# Reading a Helical Surface: Nanobody Replacements on a Hemerythrin Family Protein

The target is a hemerythrin family protein from Comamonadaceae, and the sequence here may be one domain of it. Proteins of this family are helical bundles, best known for binding oxygen at a pair of iron atoms.

Target sequence: MNIEWKDSYLVGDGRIDSQHRHLFKLADLVVNAPDQNEFRLAAMQLYGYMRTHFADEEILMRTSNYPAYHEHQQLHNELLTRFNAISHSFAQGVWNKDEILAFMTTWLLEHIGQEDAKIAAYIRQQSP

The binder is a nanobody, a single antibody domain that reaches its target mostly through three loops, CDR1, CDR2 and CDR3. Residues are numbered sequentially along each chain, not by an antibody scheme.

Starting nanobody: QVQLQESGGGLVQAGGSLRLSCAKSGRTFDIDVAGWFRQAPGKEREFVAAIGEDTGITNYADSVKGRFTILRDKGMNTAYLQMNSLEPEDTAVYYCAAYLYDEEEDEYKMFWGQGTQVTVSS

This is the structural model for those sequences.
Amino acid sequence: MNIEWKDSYLVGDGRIDSQHRHLFKLADLVVNAPDQNEFRLAAMQLYGYMRTHFADEEILMRTSNYPAYHEHQQLHNELLTRFNAISHSFAQGVWNKDEILAFMTTWLLEHIGQEDAKIAAYIRQQSP
Amino acid sequence: QVQLQESGGGLVQAGGSLRLSCAKSGRTFDIDVAGWFRQAPGKEREFVAAIGEDTGITNYADSVKGRFTILRDKGMNTAYLQMNSLEPEDTAVYYCAAYLYDEEEDEYKMFWGQGTQVTVSS
């Protein structure tokens, strides 16, 4: 199963959109890792990139006065907590590739496609 | 060409300390994670520690937790593995590894160093 980028995910900020594309590449890397050692590094890289991306997105929300900033930030914290728990179990030798795939497909991609799209819609409404 | 260069290995008495370095050289790619692995004679390569380049977040194997510390020097493009309270079971070839983004192929690739020997004598 491949995780595919869709142009409908574009939010209209060059930095955030580039980061979203990299998140899809890293998710695909995690899903297709050939062994446990490469999976561990790929998962850590995805987690670190998620943290950086969410921080940059939170700056965008603050600077645009996005009304649902705190609710969106809470979603970021929940996603990071869940992925970190999965990565931690993995480091302990509990390998479940299907669980990682379900997380990537359902929660991360829905966040980008649905919740981040609300940010884009708000920013467009603020520009004449 | 990108190269990962380990250094700092050697012979040390049990209870001693060593500090390994992993330096990146060559064509620059974005790096988010650097990691250390080790392989003892007759065993499979195992994870030791990793650090996020931007975040500083670390992860350790249970067998080294509390004894080893992974550190990053952002200004030097170098990751370090400080190994304290070394035991004979820590004897292995230590490898550093990283994922690097290749802009030309638009994908991440895994790179490994050549390895550095650590020998802990009783």

The site lies on target helices. Leu26, Leu29, Leu41, Ala42 and Met44 give it a greasy character, while His22, Asn37 and Gln45 add polar groups. Lys25, Arg40 and Arg51 bring positive charge, and Glu38 brings negative charge.

Every structure and outcome below comes from computation; nobody has yet checked any of them at the bench. Each design changes the running best, which begins as the starting nanobody.

## Gly35 to Lys with Ala50 to Ile

What happens when CDR1 gains a long, charged side chain at Gly35 and CDR2 gains a larger greasy one at Ala50?

Prediction: Together, the two replacements are predicted to be deleterious, so the running best stays. In it, binder Gly35 only grazes target Leu41, and Ala50 rests against target Met44. The model gives no reliable placement for either new side chain. One possible reason is that the added bulk is hard to accommodate, but the pair cannot show which replacement does the harm.

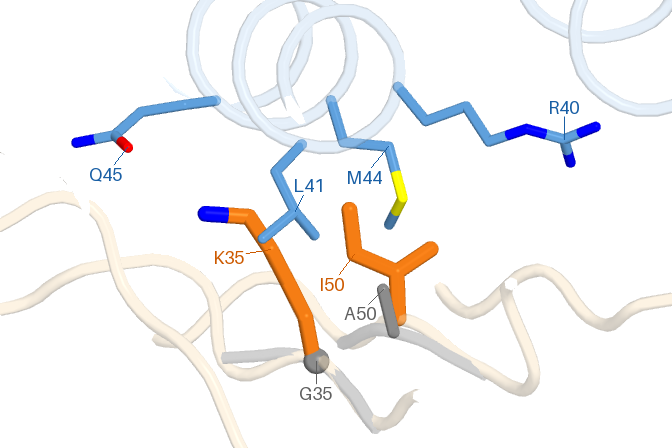
Close-up of Ala50 to Ile and Gly35 to Lys, laid onto the earlier design's pose, with the old side chains gray, the new ones orange and target residues Arg40, Leu41, Met44 and Gln45 blue. Only one of the repeated predictions is pictured each time, with dashes for its possible hydrogen bonds; the text counts only contacts that most of the models share.

## Ala50 to Tyr

What if Ala50 in CDR2 becomes a large aromatic residue, with nothing else altered?

Prediction: This replacement is predicted to be neutral, and it is not carried forward. Ala50 touches target Met44; Tyr50 keeps that contact, adds Leu41 and hydrogen-bonds to the backbone of Met44. The contacts look richer, yet they do not explain why the modelled binding fails to improve.

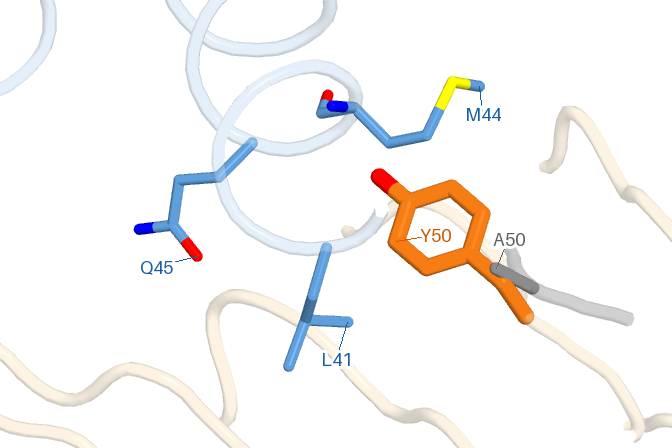
Close-up of Ala50 to Tyr, with target residues Leu41, Met44 and Gln45.

## Val33 to Glu with Tyr99 to Arg

Can two charged residues, Glu33 in CDR1 and Arg99 in CDR3, replace a valine and a tyrosine?

Prediction: The model expects the pair to be deleterious, and the running best is unchanged. Val33 lies against target Leu41, Met44 and Gln45, while Tyr99 covers Leu29, Glu38, Leu41 and Ala42. Neither charged replacement settles into a dependable pose. A likely reason is that charge is poorly suited to the greasy parts of these patches, though the two effects cannot be separated.

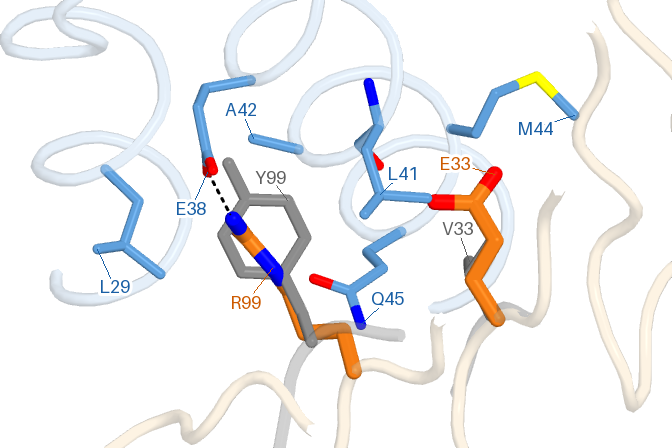
Close-up of Tyr99 to Arg and Val33 to Glu, with target residues Leu29, Glu38, Leu41, Ala42, Met44 and Gln45.

## Thr55 to Ile with Ile57 to Leu

CDR2 now changes at two nearby positions. Does it matter which greasy side chains it carries?

Prediction: The combination is predicted to be beneficial, and both replacements are carried forward. Thr55 had touched target Gly48, a contact that Ile55 does not hold steadily. Ile57 had met Tyr47 and Arg51; Leu57 keeps Tyr47 and exchanges Arg51 for Met44. Elsewhere, the backbone of binder Val33 gains a hydrogen bond to Gln45, while Asn59 loses its contact with Met44. Leu57 meeting Met44, greasy against greasy, may help, but the gain belongs to the pair.

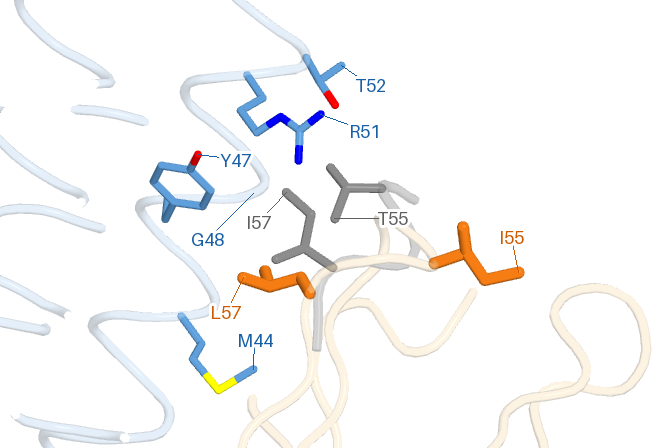
Close-up of Ile57 to Leu and Thr55 to Ile, with target residues Met44, Tyr47, Gly48, Arg51 and Thr52.

## Glu105 to Thr with Met110 to Ile

In CDR3, what follows from removing the charge at Glu105 and giving position 110 a branched side chain?

Prediction: These replacements are together predicted to be beneficial, and both join the running best. Neither Glu105 nor Thr105 has a steady target contact. Met110 touches target Glu38 and Leu41, whereas Ile110 keeps only Glu38. Nearby, Tyr99 gains a hydrogen bond to Glu38. Ile110's own contacts do not account for the improvement; the loop may simply be better arranged, and neither replacement can claim the credit alone.

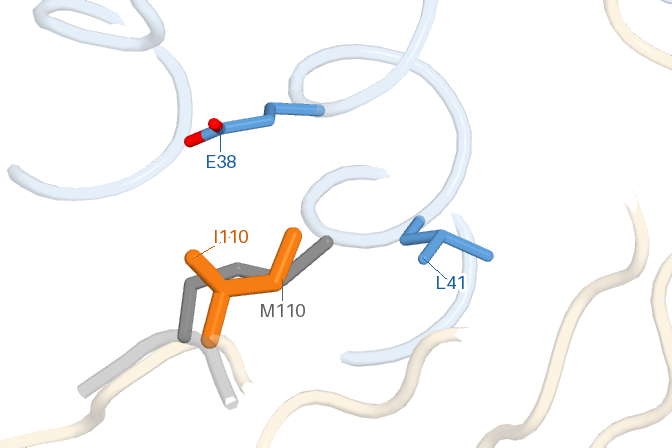
Close-up of Met110 to Ile, with target residues Glu38 and Leu41.

## Asp106 to Ser with Ile110 to Asp

Suppose CDR3 loses its acid at position 106 and gains one at position 110. Is that a fair trade?

Prediction: The exchange is predicted to be strongly deleterious, so neither replacement is kept. Asp106 forms a salt bridge with target Lys25, and Ile110 lies against Glu38. Neither new residue has a trustworthy position in the model. Charge offers a plausible reason: serine cannot keep the salt bridge, and Asp110 would bring a negative charge near Glu38. How much each contributes remains unknown.

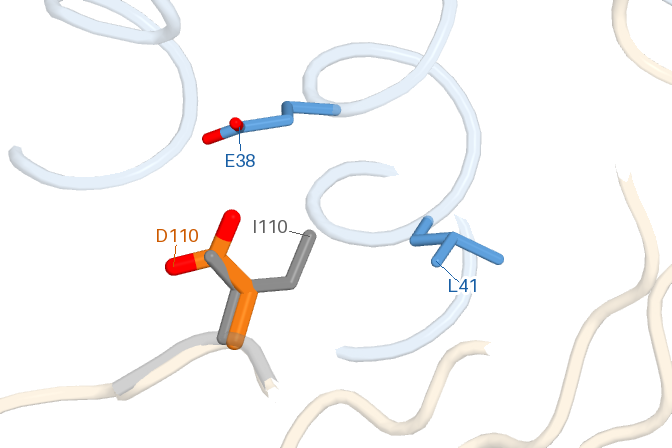
Close-up of Ile110 to Asp, laid onto the earlier design's pose, with target residues Glu38 and Leu41.

## Tyr101 to Gln with Tyr108 to Leu

How much do two CDR3 tyrosines matter if one becomes polar and the other purely greasy?

Prediction: Losing both tyrosines is predicted to be deleterious, and the running best stands. Tyr101 touches target His22; Gln101 finds no lasting partner. Tyr108 hydrogen-bonds to His22 and also covers Leu26, Leu29 and Gln45, but Leu108 retains only the two leucines. Contacts from Tyr99 to Glu38 and from Asp106 to Lys25 weaken as well. The lost aromatic and polar character probably matters, though the blame cannot be divided.

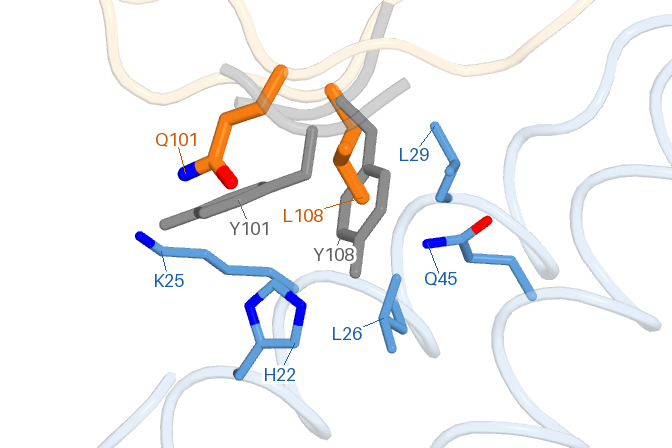
Close-up of Tyr108 to Leu and Tyr101 to Gln, with target residues His22, Lys25, Leu26, Leu29 and Gln45.

## Asn59 to Tyr with Asp106 to Tyr

Tyrosine is often useful in nanobody loops. Does adding one at Asn59 in CDR2 and another at Asp106 in CDR3 help?

Prediction: The double replacement is predicted to be strongly deleterious, and it is dropped. Asn59 makes only slight contact with target Met44 and Ala91, while Asp106 holds its salt bridge with Lys25. Neither new tyrosine is placed with confidence. Tyrosine lacks aspartate's negative charge, so losing the salt bridge is a reasonable suspect, but Tyr59 may contribute too.

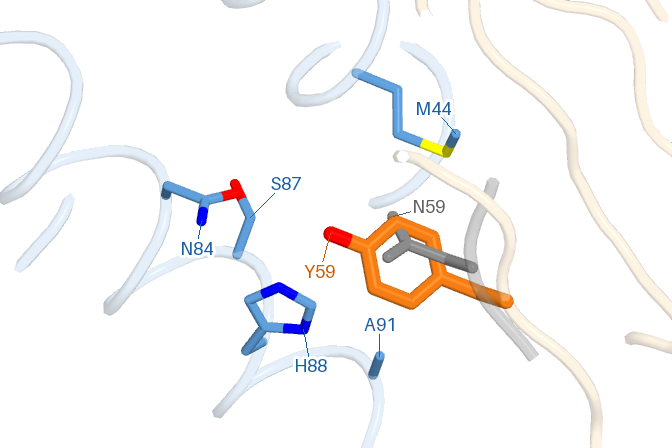
Close-up of Asn59 to Tyr, with target residues Met44, Asn84, Ser87, His88 and Ala91.

## Tyr99 to His with Tyr108 to Arg

What if two CDR3 tyrosines give way to histidine and arginine?

Prediction: This pair is predicted to be strongly deleterious and leaves the running best as it was. Tyr99 covers target Leu29, Leu41 and Ala42 and hydrogen-bonds to Glu38; Tyr108 reaches His22, Leu26, Leu29 and Gln45. The model cannot place either replacement reliably. More polar side chains may suit the leucine-lined surface poorly, but the separate effects stay hidden.

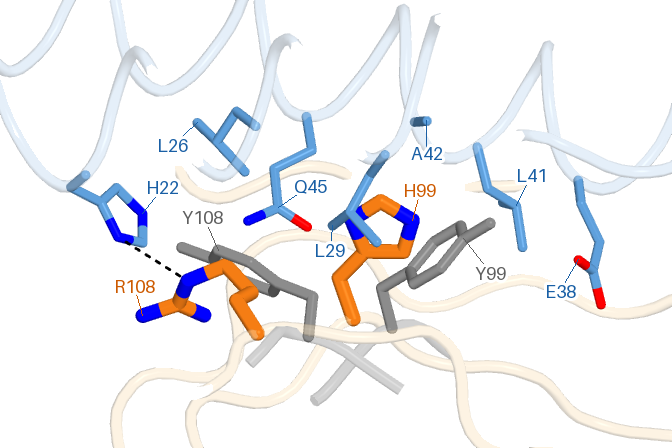
Close-up of Tyr99 to His and Tyr108 to Arg, with target residues His22, Leu26, Leu29, Glu38, Leu41, Ala42 and Gln45.

## Tyr99 to Trp

Now Tyr99 changes alone. Is a larger aromatic ring an advantage?

Prediction: Tryptophan is predicted to be deleterious here, so Tyr99 remains. Trp99 still touches target Leu29, Glu38, Leu41 and Ala42, and its hydrogen bond now goes to the backbone of Glu38. The backbone of Asp106 even gains a hydrogen bond to Lys25. These contacts do not explain the decline; the extra bulk may carry a cost that they do not reveal.

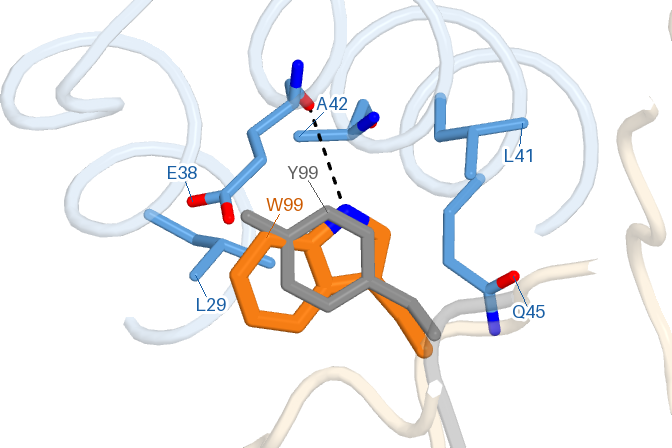
Close-up of Tyr99 to Trp, with target residues Leu29, Glu38, Leu41, Ala42 and Gln45.

## Gly35 to Ile with Tyr101 to His

Can Gly35 in CDR1 take a greasy branched side chain while Tyr101 in CDR3 becomes histidine?

Prediction: The model rates this combination strongly deleterious, and nothing carries forward. Gly35 barely meets target Leu41, and Tyr101 rests on His22. Both replacements lack a dependable pose. Bulk at position 35 is one possible problem and the loss of tyrosine at 101 another; this design cannot decide between them.

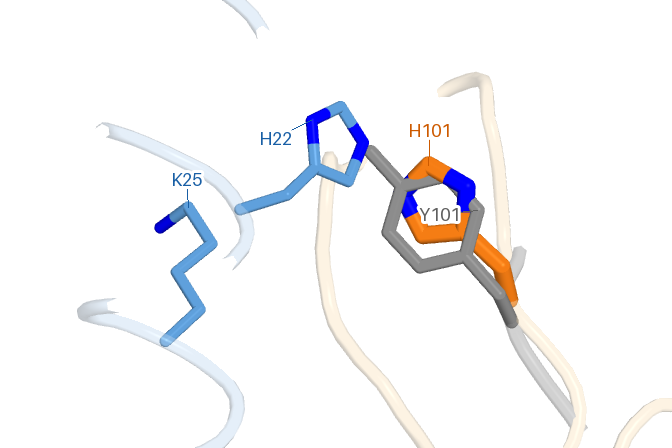
Close-up of Tyr101 to His, with target residues His22 and Lys25.

## Gly35 to Phe with Tyr99 to His

And if Gly35 becomes a large aromatic residue while Tyr99 becomes histidine?

Prediction: Again the outcome is predicted to be strongly deleterious, and the running best holds. Gly35's slight contact with target Leu41 and Tyr99's broader contacts with Leu29, Glu38, Leu41 and Ala42 give way to side chains without a reliable placement. Phenylalanine's size may be hard to fit, but histidine could equally be at fault.

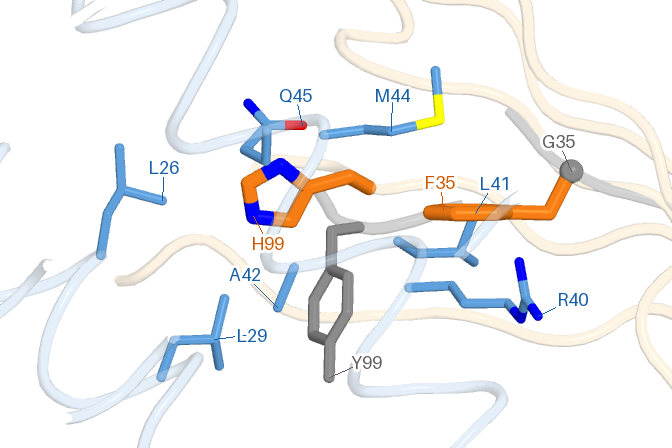
Close-up of Tyr99 to His and Gly35 to Phe, laid onto the earlier design's pose, with target residues Leu26, Leu29, Arg40, Leu41, Ala42, Met44 and Gln45.

## Tyr99 to Val

What if position 99 instead becomes small and greasy, giving up both the ring and its hydroxyl group?

Prediction: Valine is predicted to be beneficial, and it enters the running best. Val99 touches target Leu41 and Gln45, giving up Leu29, Ala42 and Glu38, including the hydrogen bond to Glu38. Neighbors compensate: Tyr108 gains Lys25 while losing Gln45, Ile110 reaches Leu41, and framework Trp112 meets Asn37. A compact side chain may let the surrounding residues settle closer to the target.

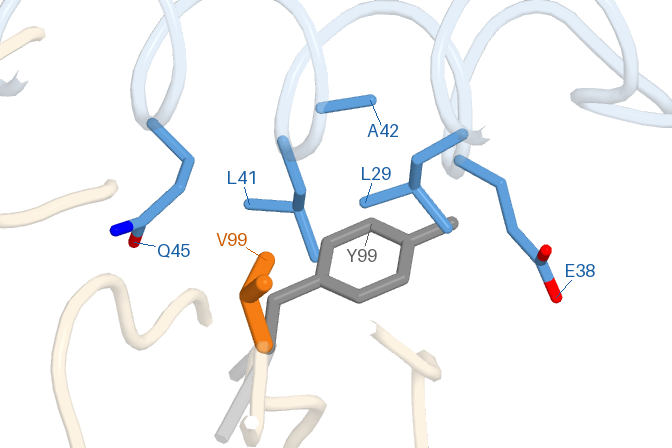
Close-up of Tyr99 to Val, with target residues Leu29, Glu38, Leu41, Ala42 and Gln45.

## Asp32 to Gly with Gly35 to Ser

In CDR1, can Asp32 lose its side chain while Gly35 gains a small polar one?

Prediction: The two changes together are predicted to be neutral, and they are not adopted. Asp32 hydrogen-bonds to target Gln45, which Gly32 only brushes. Ser35 makes a firmer contact with Leu41, but Val33 loses its own contact there, and the backbone of Arg45 loses its hydrogen bond to Asn37. Gains and losses may offset each other.

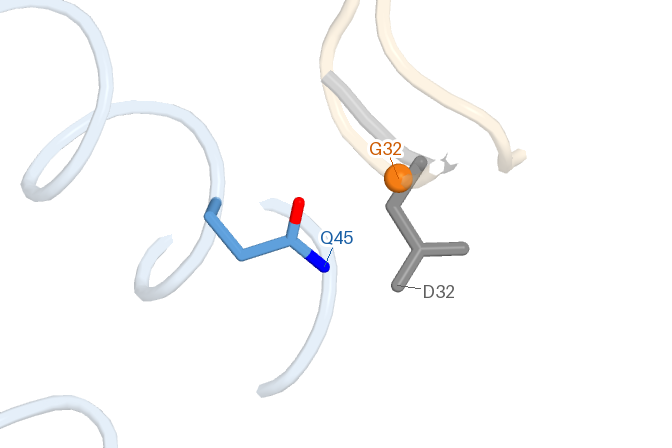
Close-up of Asp32 to Gly, with target residue Gln45.

## Ala34 to Val

Does a slightly larger greasy side chain at Ala34 in CDR1 make a difference?

Prediction: The replacement is predicted to be neutral, so alanine stays. Both Ala34 and Val34 merely graze target Leu41. With so little contact before or after, a small effect is unsurprising.

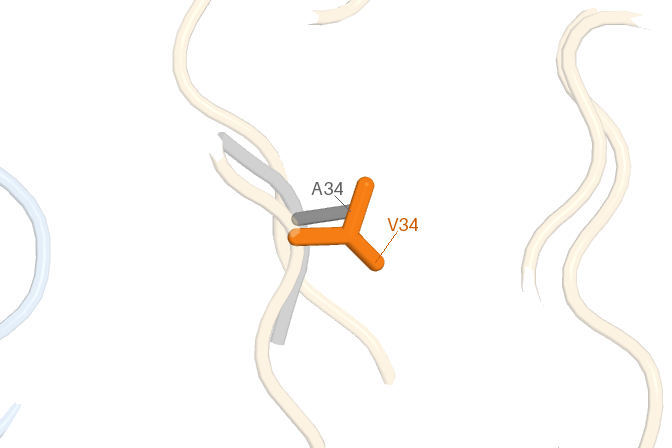
Close-up of Ala34 to Val, where no target residue is close enough to be drawn.

## Asp106 to Glu

Finally, what if Asp106 in CDR3 keeps its negative charge but becomes longer?

Prediction: Glutamate is predicted to be neutral, and aspartate remains in the running best. Both acids form a salt bridge with target Lys25, and with Glu106 the binder's backbone also hydrogen-bonds to Lys25. The preserved charge probably explains why so little changes.

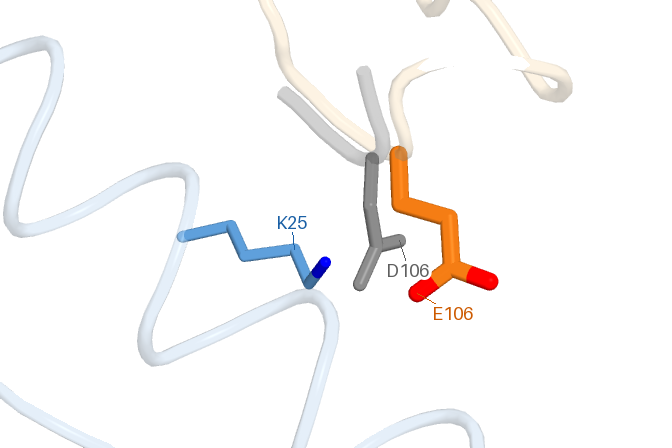
Close-up of Asp106 to Glu, with target residue Lys25.

## The overall best design

The overall best carries Thr55 to Ile, Ile57 to Leu, Tyr99 to Val, Glu105 to Thr and Met110 to Ile. Compared with the starting nanobody, it is predicted to be strongly beneficial.

Final nanobody: QVQLQESGGGLVQAGGSLRLSCAKSGRTFDIDVAGWFRQAPGKEREFVAAIGEDIGLTNYADSVKGRFTILRDKGMNTAYLQMNSLEPEDTAVYYCAAVLYDEETDEYKIFWGQGTQVTVSS

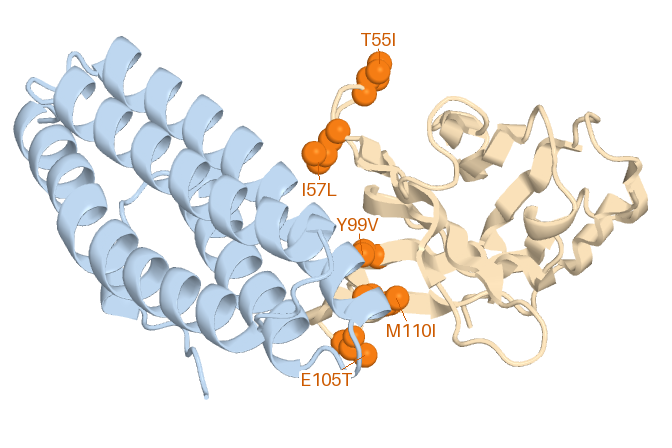
The whole final complex, with the target pale blue, the binder pale orange and the side chains that differ from the start shown as orange spheres.

## What this target wants from a binder

The predictions favor a greasy center with well-placed polar contacts around it. Binder Val33, Leu57, Val99 and Ile110 meet a surface that includes target Leu41, Met44 and Tyr47. At position 99, compact valine is favored over tyrosine, and tryptophan alone is disfavored; arginine and histidine also fare badly, but only alongside other changes. Leu57 and Ile110 likewise arrive in pairs, so their individual value is uncertain.

Position 106 favors a negative charge facing Lys25: aspartate and glutamate are predicted to perform alike, while serine and tyrosine appear only in strongly disfavored pairs. Tyrosine is the safer choice at 108, where it combines contact with Leu26 and Leu29 with a hydrogen bond to His22, and probably at 101, which touches His22 and Lys25. Neither tyrosine has been tested alone.

Position 35 is best kept small, since glycine and serine are tolerated and every larger residue appears in a disfavored pair. Positions 34 and 50 offer little predicted gain from the single replacements tried. The main things to avoid are charge at position 33 or 110, and removal of the acid at 106, with the caution that each of these warnings comes from paired changes.